The target is a Rap1a immunity protein domain-containing protein from Alphaproteobacteria.

Target sequence: MRSVLIAAIATAGITGAAQADNYKAMDLMSPCQEADNSARWGEAAETECEQYINGFVAALKATGNAGAGSMICPPEQNTPDEVRWAFMRWVHQDFSPRREMHASEALMETMKEAFPCN

Starting nanobody, numbered sequentially along the chain: DVQLVESGGGLVQPGGSLRLSCAASGDISSFLRMGWYRQAPGKQRELVATISKGGKTKYADSVKGRFTISRDNAKNTVYLQMNSLRPEDTAVYYCNAIQEPSSYGFGEYWGQGTLVTVSS

Folding the sequences together gives this model.
Amino acid sequence: MRSVLIAAIATAGITGAAQADNYKAMDLMSPCQEADNSARWGEAAETECEQYINGFVAALKATGNAGAGSMICPPEQNTPDEVRWAFMRWVHQDFSPRREMHASEALMETMKEAFPCN
Amino acid sequence: DVQLVESGGGLVQPGGSLRLSCAASGDISSFLRMGWYRQAPGKQRELVATISKGGKTKYADSVKGRFTISRDNAKNTVYLQMNSLRPEDTAVYYCNAIQEPSSYGFGEYWGQGTLVTVSS
Repeated sequence: MRSVLIAAIATAGITGAAQADNYKAMDLMSPCQEADNSARWGEAAETECEQYINGFVAALKATGNAGAGSMICPPEQNTPDEVRWAFMRWVHQDFSPRREMHASEALMETMKEAFPCN
Repeated sequence: DVQLVESGGGLVQPGGSLRLSCAASGDISSFLRMGWYRQAPGKQRELVATISKGGKTKYADSVKGRFTISRDNAKNTVYLQMNSLRPEDTAVYYCNAIQEPSSYGFGEYWGQGTLVTVSS
């Protein structure tokens, strides 16, 4: 059981659970690639990307699963941007199966690879 | 296939200024994000500043108000204007770029770095 992910999804999904159930890595990639776009709909995409990532990271911290003494030490500066590009990089390393993972699972693997604690 | 070449590093007095340049071998207007990181001896590489394709800038707290990132698409170059330099800004500065994903995968590139020394 992915105990860390359950807490993260609960933070993001208590008020929006249906989206979290079927929200795949490919569904998160789209707004995260578009988040800095100056087009009118880019603000909505930026909000979707940043809120998902910030909620995920906040849940890891709140459950004691991120920070010193855990497996994951999230970046302290520019958090959603640094996590976004690490996520995009991670999915593209094995694109076909990874884009079909649940977004929260892909983010968990991203965080373990990109932001391990020493 | 994309190469990033930093220049403009050197020795400068505290309170002085330097302008770093990062020239890209390809058209930077399609890059989703470019930025500057730095690494001081014995420390981990840290974010300094980023600029997105849409022109949105972000800065590390330690450099806000002193450093400005900008880009010139016609010259395929990203700049870091560093003002009010302090000894703690001494580091090797690296340019980073993220290209739009393609059929060949995710394109991320790093320069070789340029040394900035702020003398005490």

Every structure and binding outcome here is a computational prediction, not a measurement.

Q: The first step swaps the binder's R to S at position 33 and I to Y at position 98. Both old residues touch target W85, and R33 forms salt bridges with target D81 and E82. Is binding impaired?

A: Yes, it is predicted to be severely impaired, so the starting design remains the reference, the best so far. The variant cannot be placed reliably on the target. Losing a positive charge beside acidic residues may be responsible, though the bulkier tyrosine could also contribute.

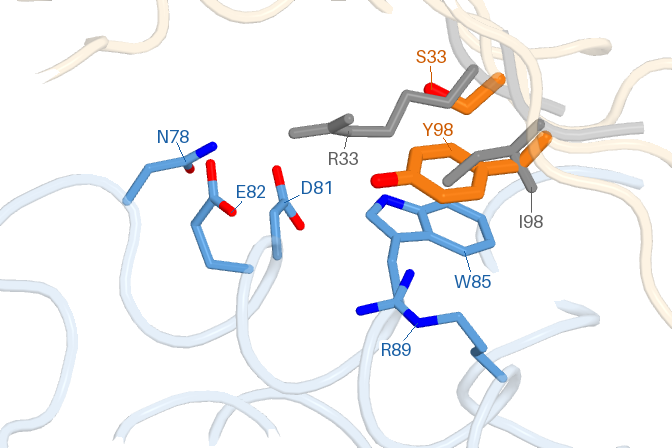
R to S at position 33 and I to Y at position 98 near target D81, E82 and W85, with old side chains gray, new ones orange and target residues blue. Here and below, any dashes link polar atoms that lie close in one sampled model; the text goes by what most predictions agree on, which may be fewer bonds.

Q: Tell me plainly whether G to N at position 54, with S to P at position 103, helps or harms. In CDR2, G54 only grazes target D36; in CDR3, S103 has no lasting contact.

A: It helps in the prediction, and this becomes the reference. N54 hydrogen-bonds to the target backbone at A35, D36 and S38, while P103 rests against target F95. Binder S52 gains a hydrogen bond to target D36, though binder Y37 loses target E82. An amide suits exposed backbone and a proline ring suits an aromatic neighbour, so either swap may contribute.

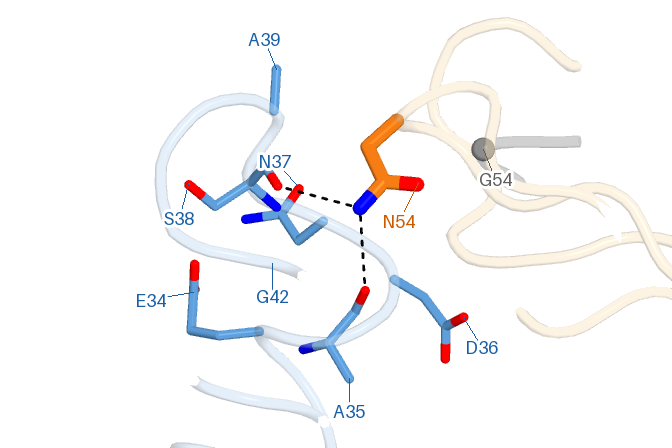
G to N at position 54, beside target A35, D36, N37 and S38.

Q: Binder S102 just brushes target H92. Would a variant with S to N at position 102 bind less well than the reference?

A: No, it is expected to bind about as well, and the reference stays. N102 is just as loosely associated with H92, which suggests this position lies at the fringe of the interface.

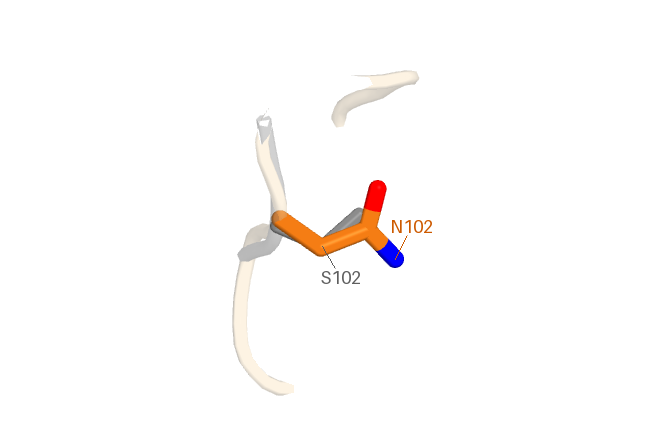
S to N at position 102, with no target residue close enough to draw.

Q: I was wondering whether R to E at position 33 makes a weaker binder. Here R33 pairs with target D81, lies against W85 and sits near the like charge of R84.

A: Yes, a much weaker one by prediction, and the swap is dropped. No dependable pose emerges. Reversing the charge probably turns attraction to target D81 into repulsion, and arginine's contact with W85 may be missed too.

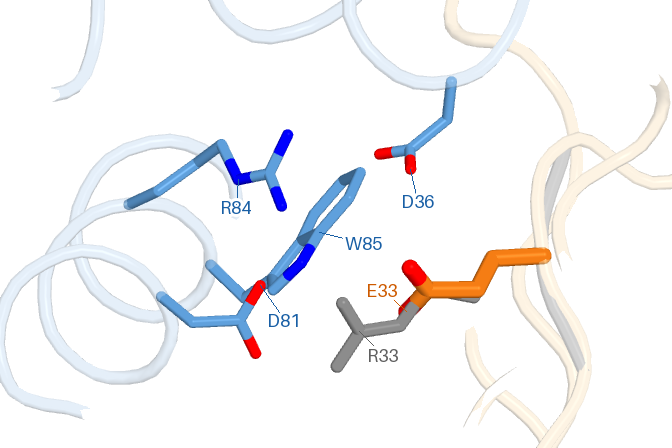
R to E at position 33, laid onto the reference pose near target D36, D81, R84 and W85.

Q: Is binding impaired by R to K at position 33, K to F at position 53 and S to A at position 102? R33 holds target D81 and W85, K53 hydrogen-bonds with target D36 and N37, and S102 skims target H92.

A: Yes, predicted binding falls sharply, with no trustworthy placement, and the reference stands. Lysine keeps the charge at position 33 but lacks arginine's flat guanidinium group, while phenylalanine's side chain cannot hydrogen-bond. Either change could matter.

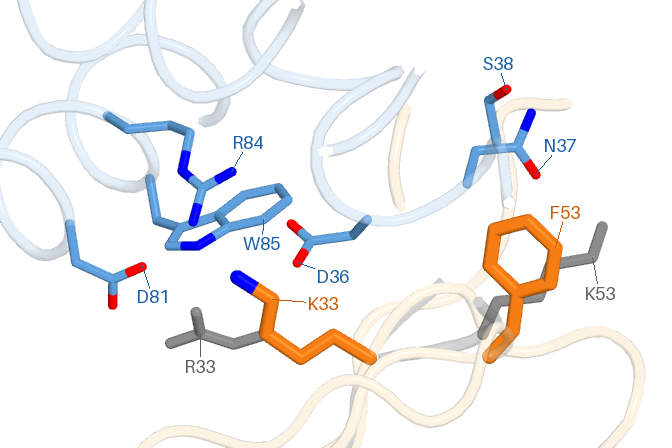
R to K at position 33 and K to F at position 53, laid onto the reference pose near target D36, N37, D81 and W85.

Q: Binder G105 makes only glancing contact with target H92. Does G to Y at position 105 help or harm?

A: Neither, really, in the model, and it is not kept. Y105 hardly reaches H92 either, although its neighbour Y104 now meets target F95. The added ring apparently finds little to engage.

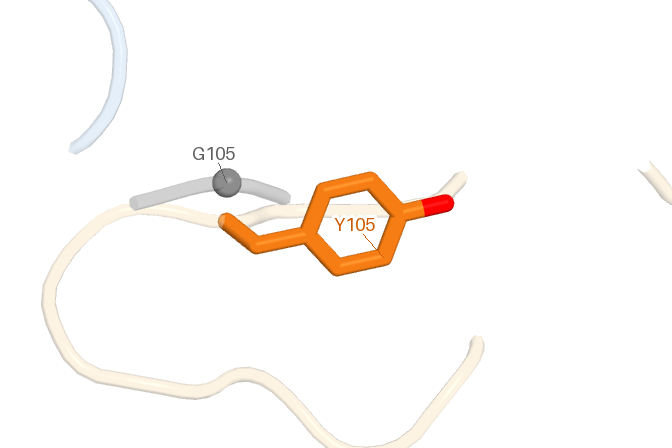
G to Y at position 105, with no target residue near enough to show.

Q: Would a variant with N to D at position 54 and S to N at position 102 bind less well? N54 grips the target backbone at A35, D36 and S38, while S102 lightly touches target H92.

A: Yes, far less well as computed, so both are discarded. N102 gains a backbone hydrogen bond with target H92, but D54 only skims the target loop, and binder S52 and K53 lose their bonds to target D36. The swap at 102 was neutral alone, which points to position 54. Aspartate lacks asparagine's side-chain donor and brings negative charge close to D36.

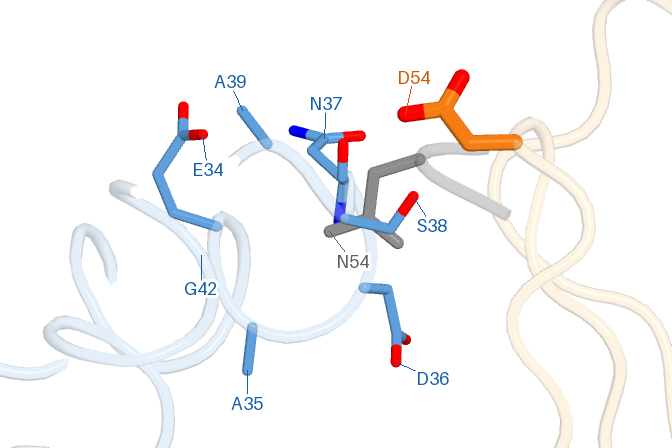
N to D at position 54, beside target A35 through A39.

Q: Might S to R at position 52, P to I at position 103 and G to I at position 105 make a weaker binder? S52 hydrogen-bonds to target D36, P103 leans on target F95, and G105 grazes target H92.

A: Yes, a weaker one is predicted, and the reference holds. R52 forms salt bridges with target D36, E46 and D81, but also approaches target R84. Binder K53 loses its backbone bond to D36, and neither isoleucine makes firm contact. The new charge pairs seem not to make up for a poorer fit.

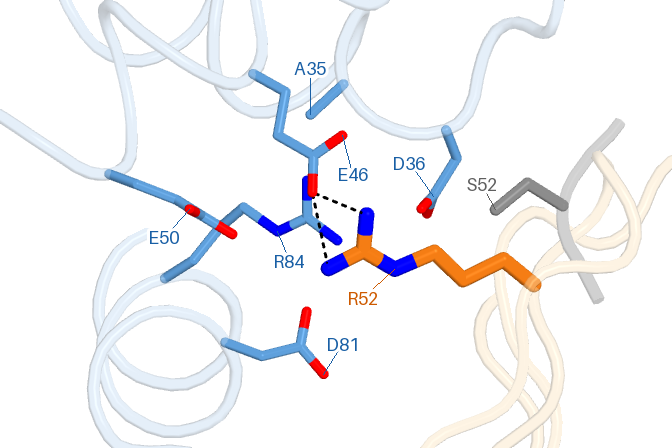
S to R at position 52, among target D36, E46, D81 and R84.

Q: In CDR3, E100 hydrogen-bonds to target Q33. Is binding impaired by E to Q at position 100?

A: Not at all; it is predicted to be enhanced, and this is the new reference. Q100 only brushes target Q33 and N37, and binder N54 extends its contact to target A39. These contacts do little to explain the gain. Shedding a negative charge near an acidic surface may help.

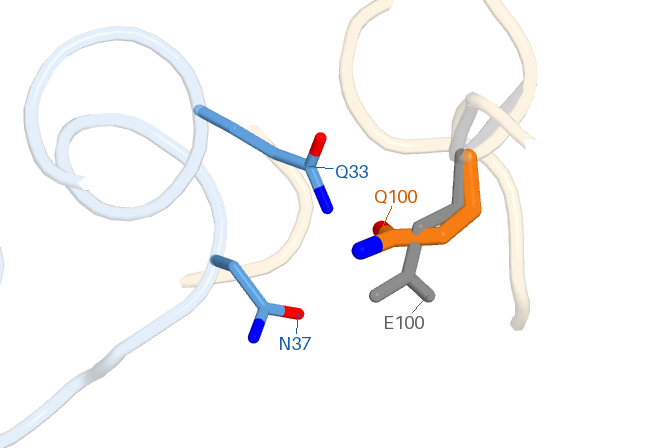
E to Q at position 100, near target Q33 and N37.

Q: Tell me whether L to T at position 32, K to S at position 53 and E to W at position 108 help or harm. L32 nestles against target Q33, D36, N37 and W85, K53 bonds with D36 and N37, and E108 pairs with target R89.

A: They harm predicted binding greatly and are left behind. The model settles on no convincing complex. A hydrophobic contact, a side-chain hydrogen bond and a salt bridge are all at stake, and their effects cannot be separated.

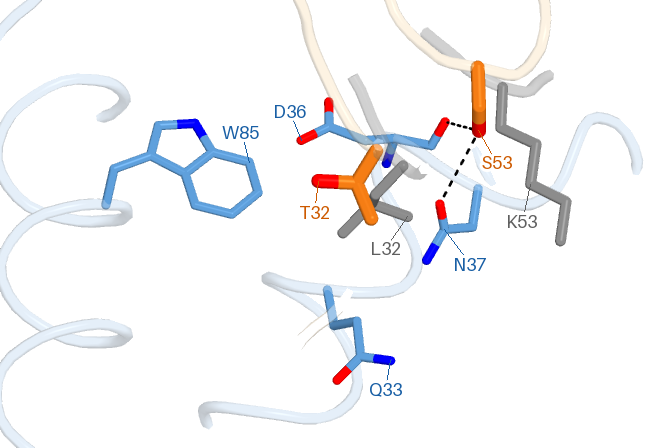
L to T at position 32 and K to S at position 53, near target Q33, D36, N37 and W85.

Q: Would K to S at position 58, Q to L at position 100 and F to L at position 106 give poorer binding? K58 pairs with target E46 and E50, Q100 skims target Q33 and N37, and F106 covers target W85, M88, R89 and H92.

A: Yes, much poorer in the prediction, so the reference is unchanged. S58 hydrogen-bonds to target N78 in place of the salt bridges. L100 meets target Q33, and L106 keeps only R89 and H92. The lost charge and reduced hydrophobic cover are both plausible causes.

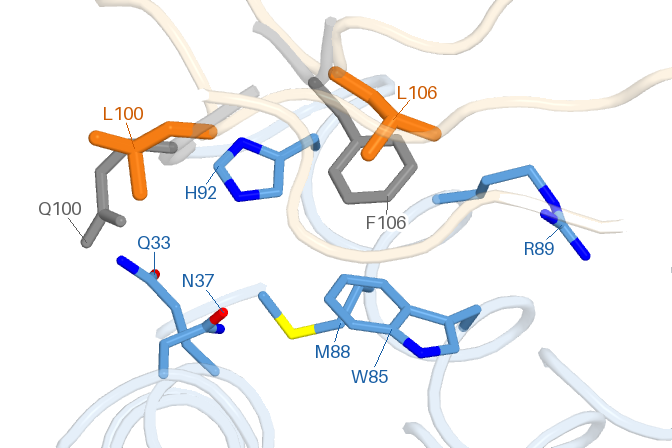
F to L at position 106 and Q to L at position 100, near target Q33, W85, M88, R89 and H92.

Q: I wonder whether N to S at position 54, S to L at position 102 and F to I at position 106 weaken the binder. N54 bonds to the target backbone around D36, S102 grazes target H92, and F106 spans target W85, M88, R89 and H92.

A: Yes, the predicted weakening is large, and none is kept. The variant's position on the target is uncertain. Serine may be too short to reproduce asparagine's bonds, and branched isoleucine may fit the helix poorly.

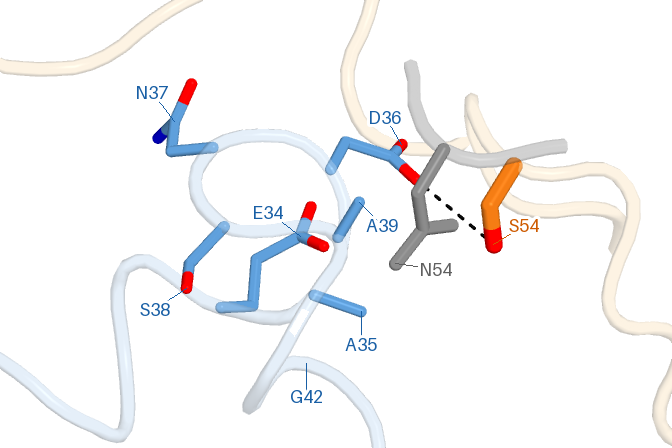
N to S at position 54, beside target A35, D36, N37 and S38.

Q: Is binding impaired by F to M at position 106, G to P at position 107 and E to V at position 108? F106 lies across target W85, M88, R89 and H92, G107 has no regular partner, and E108 forms a salt bridge with target R89.

A: No, it is modelled as enhanced, and all three enter the reference. M106 lies against target M88 and R89, V108 touches R89, and P107 stays clear of the target. Binder L32 shifts toward target M88, binder T50 meets target W85, and binder Y37 regains its hydrogen bond to target E82. Flexible methionine, a stiffening proline or one less negative charge could each help, and the salt bridge appears dispensable here.

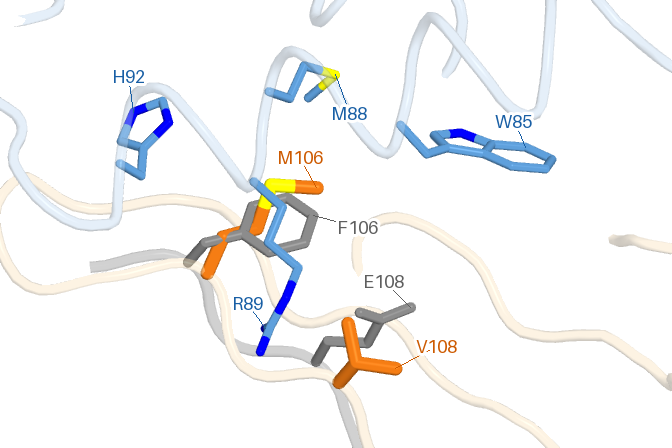
F to M at position 106 and E to V at position 108, beside target W85, M88, R89 and H92.

Q: Binder S102 still sits at the edge of target H92. Plainly, does S to T at position 102 help or harm?

A: Neither, by prediction, and serine stays. T102 makes the same faint contact, so its extra methyl group probably has nothing to fill.

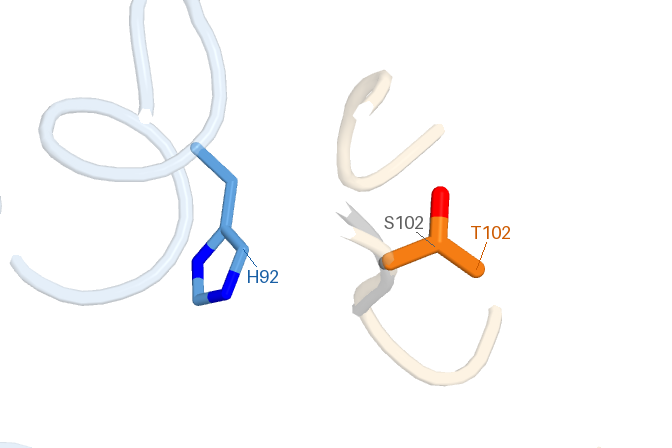
S to T at position 102, near target H92.

Q: Binder T50 presses against target W85. Would a variant with T to N at position 50 bind less well?

A: Yes, it is expected to bind far less well and is set aside. N50 scarcely reaches W85. Binder R33 picks up a salt bridge with target D36, but binder S52 loses D36 and binder L32 loses target M88. Threonine's compact, partly nonpolar side chain probably suits the tryptophan ring better than an amide does.

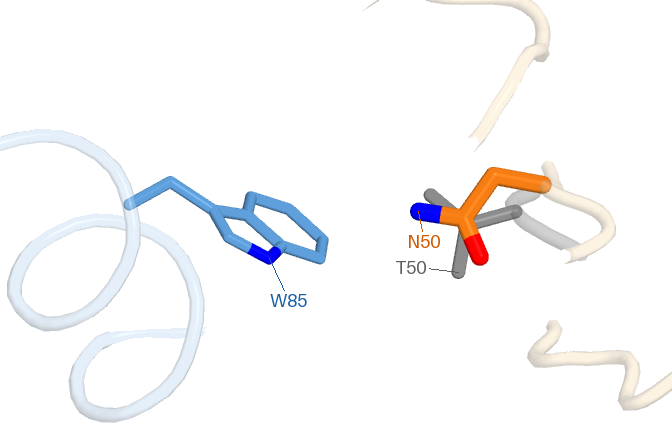
T to N at position 50, next to target W85.

Q: Could you tell me whether L to D at position 32, I to A at position 98 and Y to W at position 104 make a weaker binder? L32 contacts target D36 and M88, I98 rests on target W85, and Y104 brushes target H92.

A: Yes, much weaker as modelled, and the reference remains. D32 puts a like charge beside target D36, A98 falls short of W85, and W104 stays peripheral. Several CDR2 hydrogen bonds also disappear. Repulsion and lost hydrophobic contact likely both contribute.

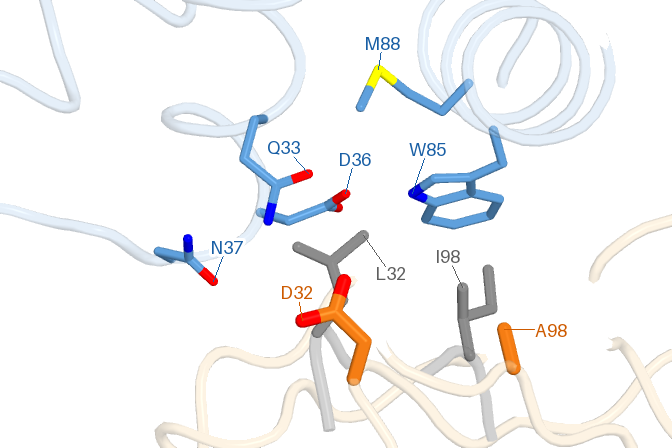
L to D at position 32 and I to A at position 98, near target D36, W85 and M88.

Q: Is binding impaired by S to G at position 52, N to R at position 54 and Q to E at position 100? S52 hydrogen-bonds to target D36, N54 to the surrounding target backbone, and Q100, in the current reference, to target N37.

A: Yes, predicted binding is badly impaired, and the swaps are rejected. G52 loses contact, R54 lies against target N37 and S38 without the hydrogen bonds, and E100 only grazes N37. Dismantling the CDR2 network probably costs most, though the restored negative charge may add to the loss.

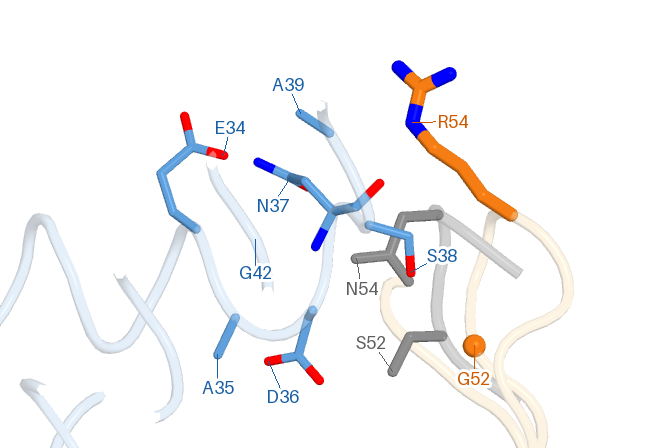
N to R at position 54 and S to G at position 52, beside target A35, D36, N37 and S38.

Q: Which design comes out best?

A: The one carrying N54, Q100, P103, M106, P107 and V108. It is predicted to bind far better than the start, with a confidently modelled interface.

Final sequence: DVQLVESGGGLVQPGGSLRLSCAASGDISSFLRMGWYRQAPGKQRELVATISKNGKTKYADSVKGRFTISRDNAKNTVYLQMNSLRPEDTAVYYCNAIQQPSPYGMPVYWGQGTLVTVSS

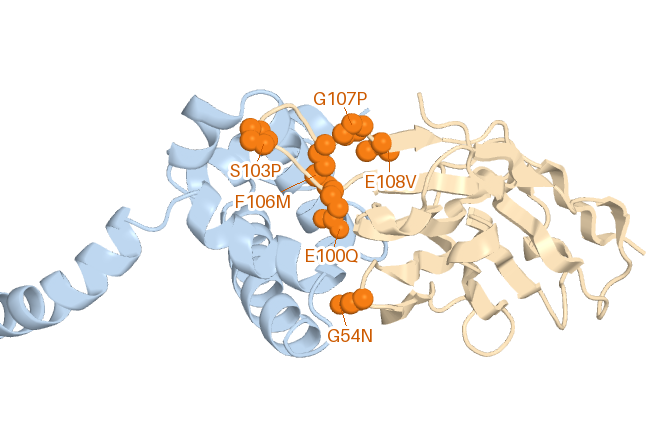
The whole final complex, with the target pale blue, the binder pale orange and side chains that differ from the start as orange spheres.

Q: What does this target want from a binder?

A: The predictions favor small polar side chains facing target A35 to S38, particularly binder S52 and N54, supported by the backbone of binder K53. They favor positive charge at binder positions 56 and 58, opposite the acidic patch of target E46, E50 and D81. Binder R33, which ends up against target W85, is worth keeping, since every variant replacing it fares far worse.

Along the target helix carrying W85, M88, R89 and F95, the favored partners are largely nonpolar: binder L32, T50, I98, P101, P103, M106 and V108. Several of these are supported only by contacts or combined swaps. Neutral glutamine is preferred to glutamate at binder position 100, while single swaps at 102 and 105 change little.

The predictions argue against acidic residues at binder positions 33 and 54, and probably 32, against asparagine at 50, and against adding salt bridges at the expense of the hydrogen bonds around target D36.